# A nanobody against a DUF551 domain-containing protein

A tyrosine sits in a loop of the target, a DUF551 domain-containing protein, where side chains from two of the starting nanobody's binding loops meet it. A lysine lies next to it, and a short strand runs nearby.

Target sequence: MSEYQNGYRPMSEAPRDGTQIQVARYNGCGWEYDVVWWTVHSKYPWSSEGNAYVDDRFDAWRHLQPPYEVSE

Starting nanobody: QVQLQESGGGLVQPGGSLRLSCSASGSISSNYILGWYRQALGKQRELVANIFSGGETTYIDSVKGRFTISRDNAKNMVYLQMNSLKPEDTAVYFCNAVKVDGDILRRDNQYWGQGTQVTVSS

In silico complex, binder last:
Amino acid sequence: MSEYQNGYRPMSEAPRDGTQIQVARYNGCGWEYDVVWWTVHSKYPWSSEGNAYVDDRFDAWRHLQPPYEVSE
Amino acid sequence: QVQLQESGGGLVQPGGSLRLSCSASGSISSNYILGWYRQALGKQRELVANIFSGGETTYIDSVKGRFTISRDNAKNMVYLQMNSLKPEDTAVYFCNAVKVDGDILRRDNQYWGQGTQVTVSS
């Protein structure tokens, strides 16, 4: 049983409320990544800037983290 | 690359019907989600209906039961049958095609027509 690393969690736990998340998919040779958010699209609910994806495309997700805090 | 042309708009009384047509250049039948959007004066463009390559259709709630989207793959045509029209349906209607690649909808391969005006007025 593989353990998730680097803050990744199973897609079953992903927020489906429009929050932007980082996702990952193993393609047989390596990992592919995107930033996506959930929409109410009937077939391609994981939206990104350039694409949208079926519900079960990705293997894992994690929270986006800013590289630093922006204040006042 | 893909060009879309709408026709069939016009002026109609409340309760009337119109059929919009959209012709597409090239072959878009199996690799595209086809749809109709509308934009009323002063408002953002909104989805009305989609039809997927497998024939599944989706509609926004305000048009369910009144509008029917269909496609004729042999003629590269998509249609919107609009029945029981209301003044609230007044808008410019746009045909849309978005390429799909298996699990992926390719937004960079998205095409729009120029639009056709539908006016529902008593």
């Amino acid at each position: 049983m593989s353990e998730y690393q680097n803050g990744y969690r199973p897609m079953s736990e992903a927020p489906r409320d429009g929050t932007q998340i980082q996702v990952a998919r193993y393609n047989g040779c390596g990992w592919e990544y995107d930033v996506v958010w959930w929409t109410v699209h009937s077939k391609y609910p994981w939206s990104s800037e350039g694409n949208a994806y079926v519900d079960d495309r990705f293997d894992a997700w994690r929270h986006l983290q800013p590289p630093y805090e922006v204040s006042e | 690359q893909v060009q879309l042309q709408e026709s069939g708009g016009g002026l109609v009384q409340p309760g009337g019907s119109l059929r919009l047509s959209c012709s597409a250049s090239g072959s878009i039948s199996s690799n595209y989600i086809l749809g109709w959007y509308r934009q009323a004066l002063g408002k953002q463009r909104e989805l009305v209906a989609n039809i997927f390559s497998g024939g599944e259709t989706t509609y926004i709630d305000s048009v369910k039961g009144r509008f029917t989207i269909s496609r004729d793959n042999a003629k590269n045509m998509v249609y919107l049958q609009m029945n029981s029209l209301k003044p609230e349906d007044t808008a410019v209607y746009f045909c849309n095609a978005v390429k799909v690649d298996g699990d992926i909808l390719r937004r960079d391969n998205q095409y729009w027509g120029q639009g056709t005006q539908v006016t529902v007025s008593s």

Every structure here is a prediction, and every outcome comes from scoring the modelled interface, not from measurement. Numbering is sequential along each chain and follows no antibody scheme. Each mutant is compared with the parent, meaning the best design so far, which stays in place unless a mutant outscores it.

At the start, the binder's I33 (CDR1), V100 and L105 (both CDR3) rest against that tyrosine, target Y44, while F52 (CDR2) lies against target K43. CDR3 also follows target residues G50 to V54, pairing backbone with backbone. Along this stretch, binder D103 forms a salt bridge with target R57, and binder I104 contacts target N51, Y53 and R57.

## The Y44 loop and the nearby strand

The binder's F52 lays its ring against target K43. What happens with F52N, which puts a small amide there?

Result: The mutant scores below the parent, and its pose cannot be predicted reliably. Asparagine probably offers too little surface to cover the lysine's hydrocarbon stem.

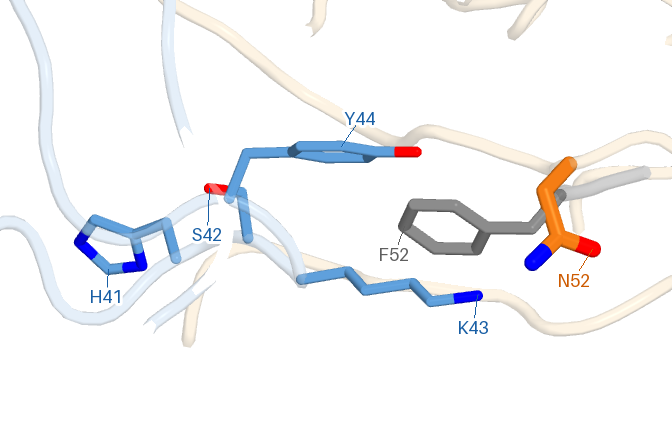
F52N near target H41, S42, K43 and Y44, with the old side chain in gray, the new one in orange and target residues in blue. The close-ups each come from a single predicted structure, whose polar contacts are dashed; the text counts only contacts that most of the models share.

Binder L105 nestles against target Y44 and A52, and its backbone hydrogen-bonds to that of A52. How does L105G fare without the side chain?

Result: It is predicted to bind far more weakly, and no dependable pose emerges. Glycine can still make backbone bonds, so the likely costs are lost hydrophobic contact and a floppier loop.

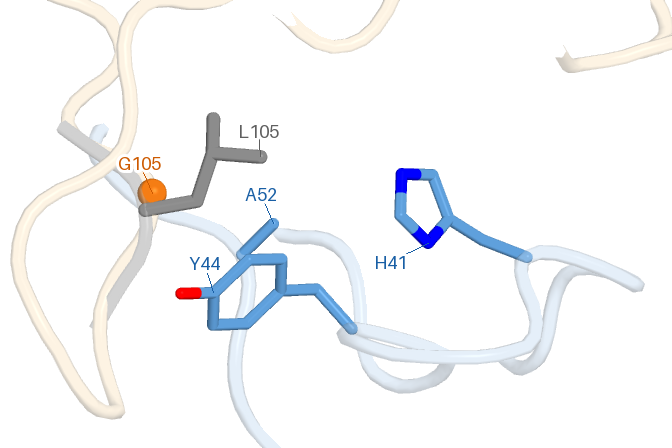
L105G with target H41, Y44 and A52.

Next along the binder, R106 only grazes target G50 and N51. What does removing its charge with R106L do?

Result: The score is about level. Leucine brushes the same two residues, suggesting that the positive charge contributes little.

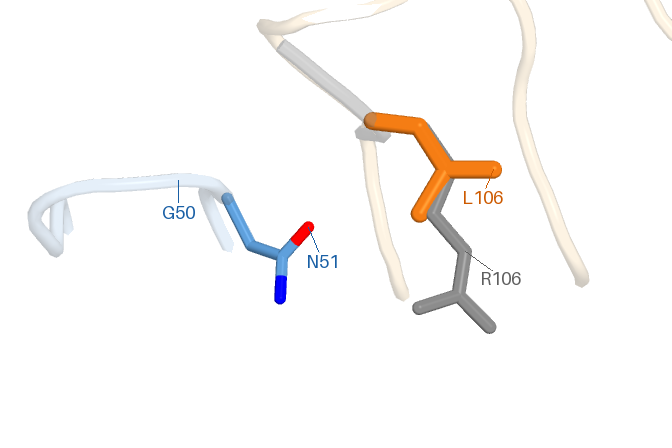
R106L beside target G50 and N51.

R106T replaces the same lightly touching arginine with a short polar residue. How does threonine compare?

Result: This mutant is far inferior by the score and has no reliable pose. The sparse contacts do not explain it. Threonine branches right beside the backbone, unlike arginine or leucine, and may disturb the loop's shape.

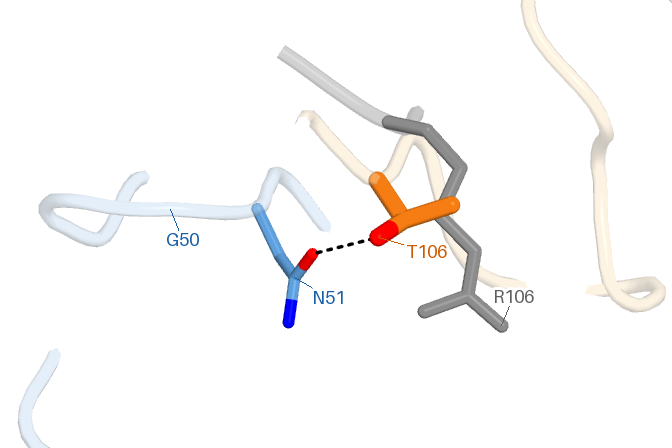
R106T beside target G50 and N51.

Binder I33 leans on target Y44, which binder G102 just reaches. What follows when I33Y/G102Q enlarges both?

Result: The modelled interface deteriorates, leaving the binder's placement uncertain. Crowding around Y44 is plausible, but either substitution could be responsible.

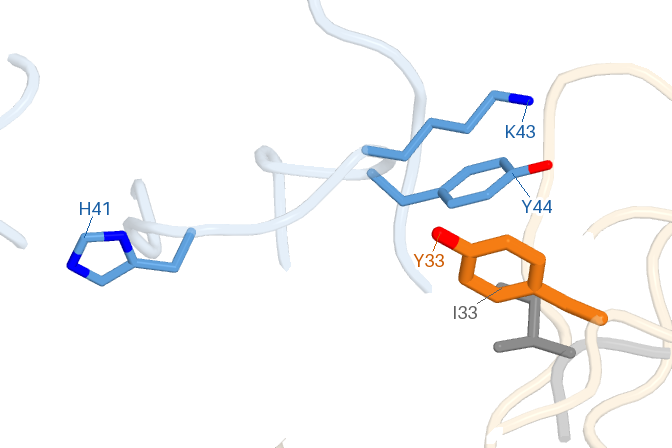
I33Y, one of the pair, with target H41, K43 and Y44.

L105R puts a long, charged side chain where the binder's leucine meets target Y44 and A52. How does the site respond?

Result: The substitution is expected to hurt badly, and no trustworthy pose is found. Arginine probably fits this snug, largely nonpolar spot poorly, and its charge would be costly to bury.

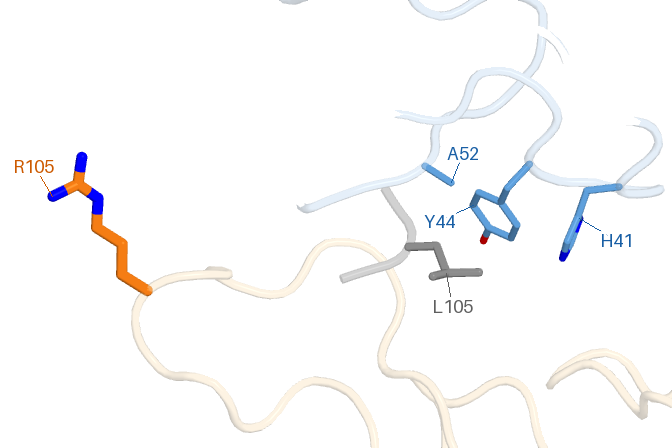
L105R, laid onto the parent's pose, with target H41, Y44 and A52.

## CDR1 and CDR2 around K43 and Y44

Binder E56, in CDR2, has no consistent contact with the target in this parent. What does E56P do?

Result: The mutant scores below the parent. Proline makes no consistent contact either, so the cause may be indirect, such as a constraint on the CDR2 backbone.

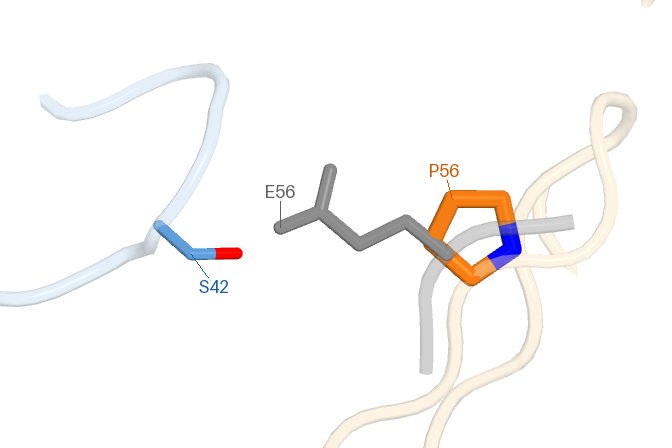
E56P near target S42.

I33V/G54D trims the binder's isoleucine on target Y44 and adds an acid at a CDR2 glycine with no lasting target contact. How does the pair fare?

Result: It is predicted to bind more tightly and becomes the parent. Binder D54 forms a salt bridge with target K43, while V33 only skims Y44. Binder F52 now reaches Y44 too, and binder D108 gains a backbone bond to target G50. Binder V100 loses its packing on Y44, as does R107 on G50. The new charge pair is an appealing explanation, but neither substitution is tested alone.

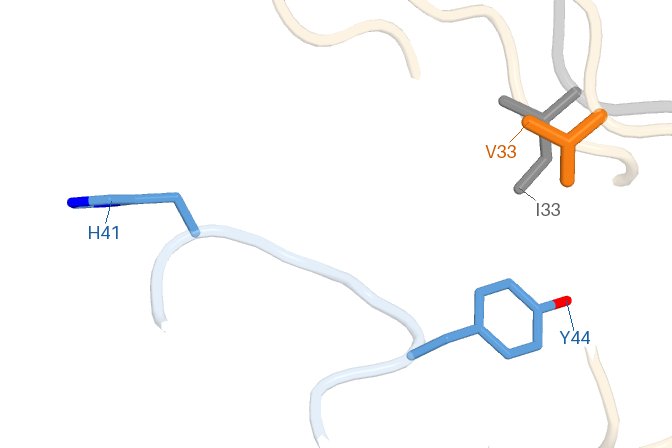
I33V, one of the pair, with target H41 and Y44.

Binder F52 now spans target K43 and Y44. F52I keeps the position hydrophobic but removes the ring, so how does it compare?

Result: It is inferior by the score. Isoleucine packs against K43 alone, and binder D54 and E56 both lose their salt bridges to that lysine. A flat ring may hold K43 where the acids can reach it.

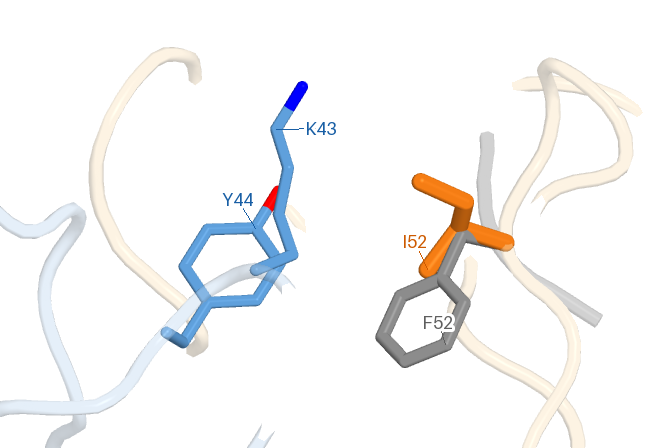
F52I with target K43 and Y44.

In the current parent, binder E56 lies against target K43 and pairs with its charge. What if E56D shortens it by one carbon?

Result: The score hardly moves. Aspartate keeps both the packing and the salt bridge, so either acid seems to serve. A close approach of like charges, between binder D103 and the target's own D56, disappears without evident benefit.

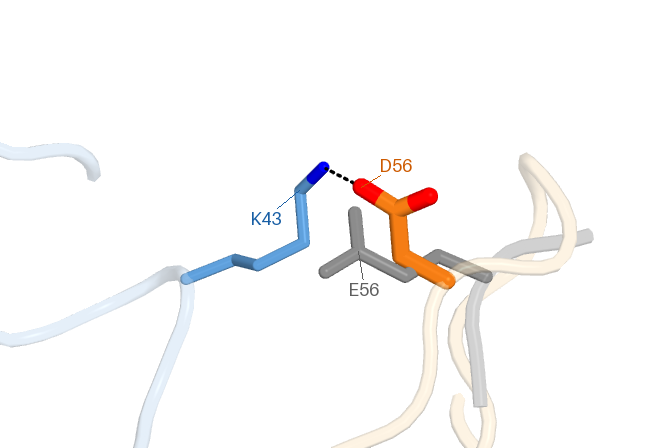
E56D with target K43.

## CDR3 along G50 to A52

Binder L105 sits against target Y44 and A52. Binder R107 hydrogen-bonds to the backbone of target S48, E49 and N51, and pairs its own backbone with G50. What does L105I/R107S do?

Result: The modelled interface deteriorates sharply, with no convincing pose. Isoleucine branches differently from leucine and serine lacks arginine's reach, but their effects cannot be separated.

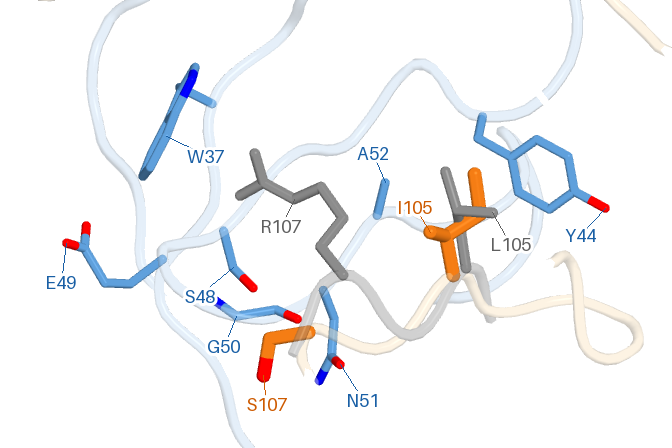
L105I/R107S with target W37, Y44 and S48 through A52.

R106K keeps the positive charge at the binder position that skirts target G50 and N51. How does lysine do?

Result: It scores on a par with the parent. Lysine touches the same residues just as lightly, although binder R107 loses its bond to target E49. Arginine, leucine and lysine all lack branching beside the backbone, which may be what counts here.

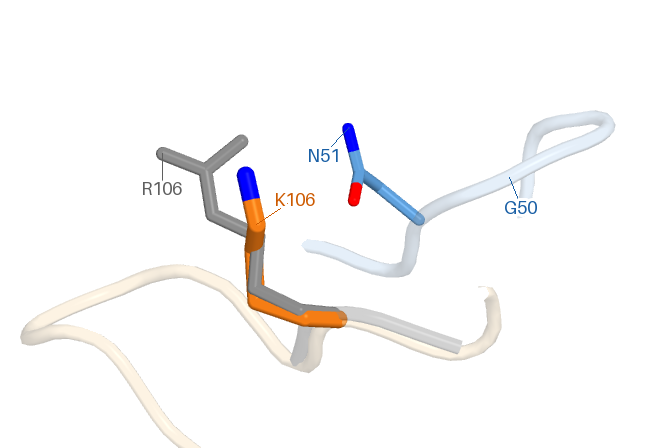
R106K beside target G50 and N51.

The side chain of binder R107 donates hydrogen bonds to the target backbone around S48 to N51. What comes of R107F, whose ring can donate none?

Result: The mutant is superior by the score and is carried forward. F107 keeps the backbone bond to target G50 and packs against G50, N51 and A52. Binder F52 gains contact with target S42, and binder T58 settles against target H41 and bonds to its backbone, while binder D108 loses its bond to G50. Covering this flat patch with a ring may be worth more than exposed hydrogen bonds that compete with water.

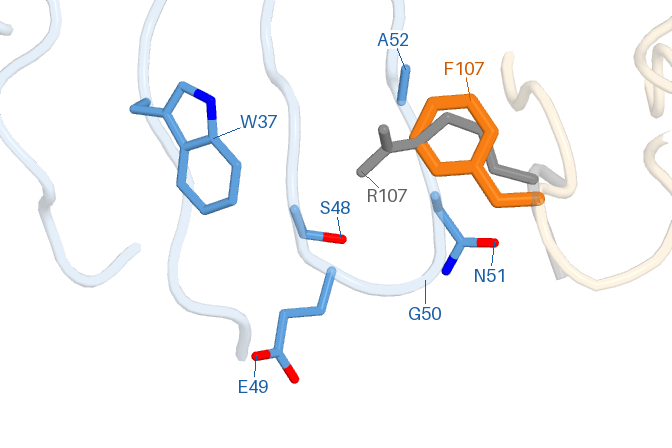
R107F with target W37 and S48 through A52.

## CDR2 and CDR1 near the H41 loop

Binder N50 makes only glancing contact with target H41. What does the bulkier side chain of N50Y bring?

Result: Binding is predicted to be weaker. The new tyrosine finds no stable target contact. Binder F52 leaves target S42 and binder Y59 loses a backbone bond to H41, though binder G102 gains one to target Y44. The extra bulk may nudge CDR2 out of position.

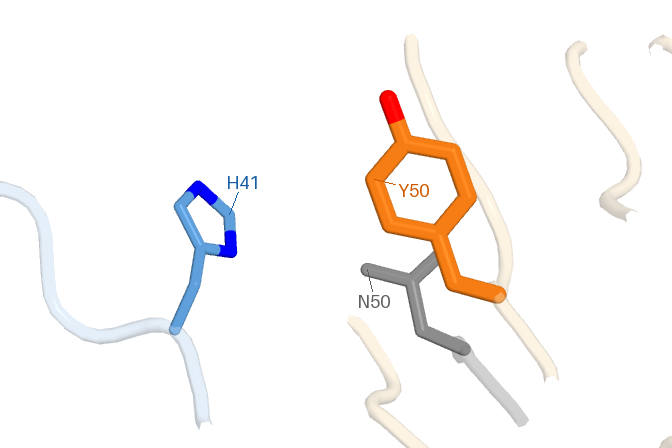
N50Y near target H41.

Binder F52 rests on target S42, K43 and Y44. What changes when F52Y adds a hydroxyl to its ring?

Result: The modelled interface improves, making this the new parent. Binder Y52 still packs against K43 and Y44, though no longer S42, and adds a hydrogen bond to the K43 backbone. Binder I60, in the framework, comes to rest on target H41. Tyrosine apparently keeps the ring that asparagine and isoleucine lack while adding a polar anchor.

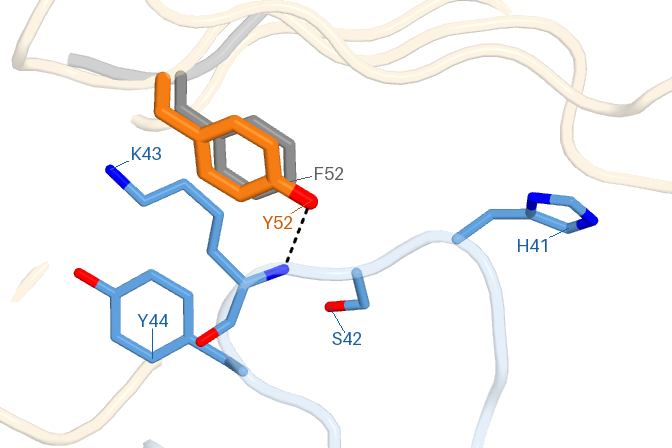
F52Y with target H41, S42, K43 and Y44.

Binder Y59 hydrogen-bonds to target H41 through its backbone. What is the effect of swapping ring for acid in Y59D?

Result: The substitution is expected neither to help nor to hurt. D59 makes the same bond, which needs no particular side chain.

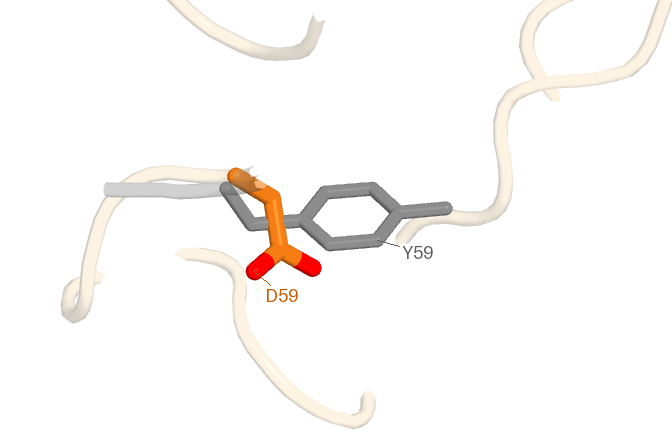
Y59D, with no target residue close enough to draw.

S30N/Y59D pairs that swap at the H41 contact with a change at binder S30, a CDR1 residue with no regular target contact. How do they do together?

Result: The score is essentially unchanged. Binder N30 likewise finds no regular partner, and D59 keeps the backbone bond. The parent retains S30 and Y59.

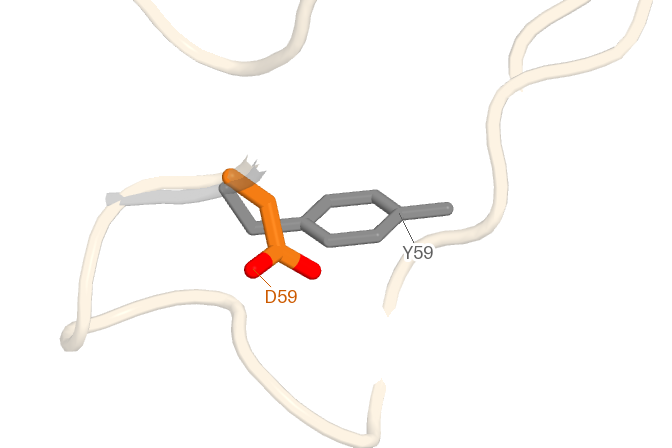
Y59D, one of the pair, with no target residue near enough to show.

## CDR3 beside A52

Binder F107 covers target G50, N51 and A52. How does F107I, hydrophobic but branched, compare?

Result: It scores below the parent. Isoleucine touches the same residues and keeps the backbone bond to G50, while binder R106 and D108 gain bonds to target N51 and G50, respectively. These contacts do not account for the drop, though a broad ring may simply fit the surface more closely.

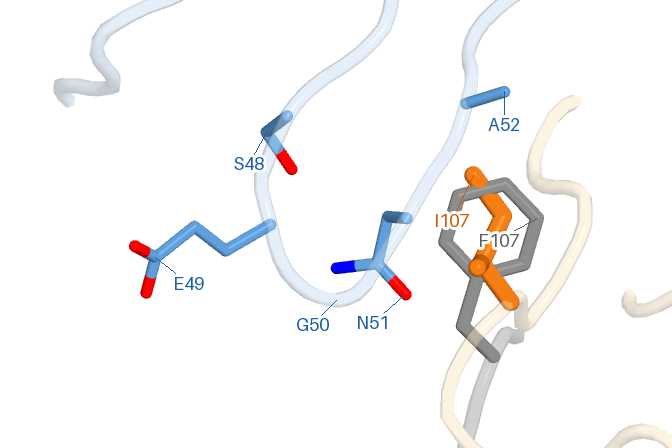
F107I with target S48 through A52.

L105S places a small polar residue where the binder's leucine meets target Y44 and A52. What happens to the interface?

Result: Predicted binding is much weaker. Serine keeps no steady contact, not even the backbone bond to A52, and binder V100 packs against Y44 instead. Together with the glycine and arginine mutants, this suggests that leucine's nonpolar bulk holds CDR3 in place.

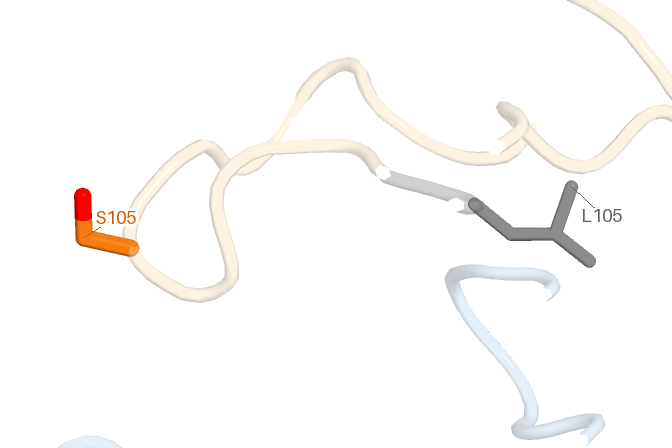
L105S, with the parent laid onto the mutant's pose and no target residue close enough to draw.

## What the target wants

The best design carries I33V/F52Y/G54D/R107F. It scores far above the starting nanobody, and its interface is predicted with confidence.

Final nanobody: QVQLQESGGGLVQPGGSLRLSCSASGSISSNYVLGWYRQALGKQRELVANIYSDGETTYIDSVKGRFTISRDNAKNMVYLQMNSLKPEDTAVYFCNAVKVDGDILRFDNQYWGQGTQVTVSS

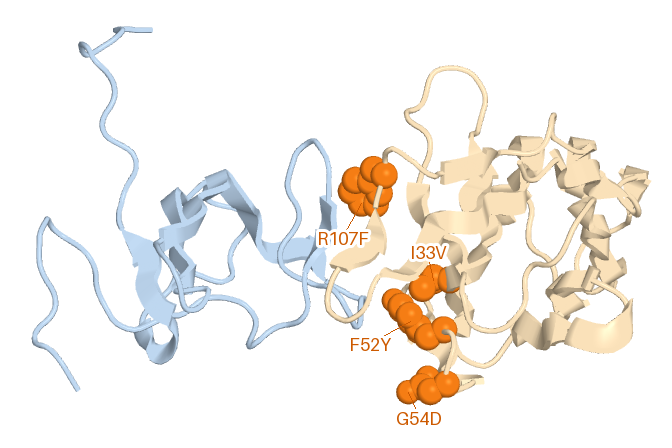
The whole final complex, with the target in pale blue, the binder in pale orange and side chains that differ from the start as orange spheres.

The predictions favor a CDR3 that pairs its backbone with target G50, A52 and V54. Leucine suits binder position 105, against target Y44 and A52, and phenylalanine suits 107, over target G50 to A52. Binder D103 and I104 complete this edge near target R57, although neither is varied.

In CDR2, they favor an aromatic ring at binder position 52, preferably tyrosine. Acids at 54 and 56 flank target K43, with either glutamate or aspartate serving at 56, and the gain from D54 is seen only together with V33. Binder residues 58 to 60 meet target H41, and position 59 tolerates a very different side chain because it uses its backbone.

The predictions argue against small or charged residues at binder position 105, and against replacing the rings at 52 and 107. They also disfavor tyrosine at 50, proline at 56 and threonine at 106, even though the residues these replace hardly touch the target when the substitutions are made.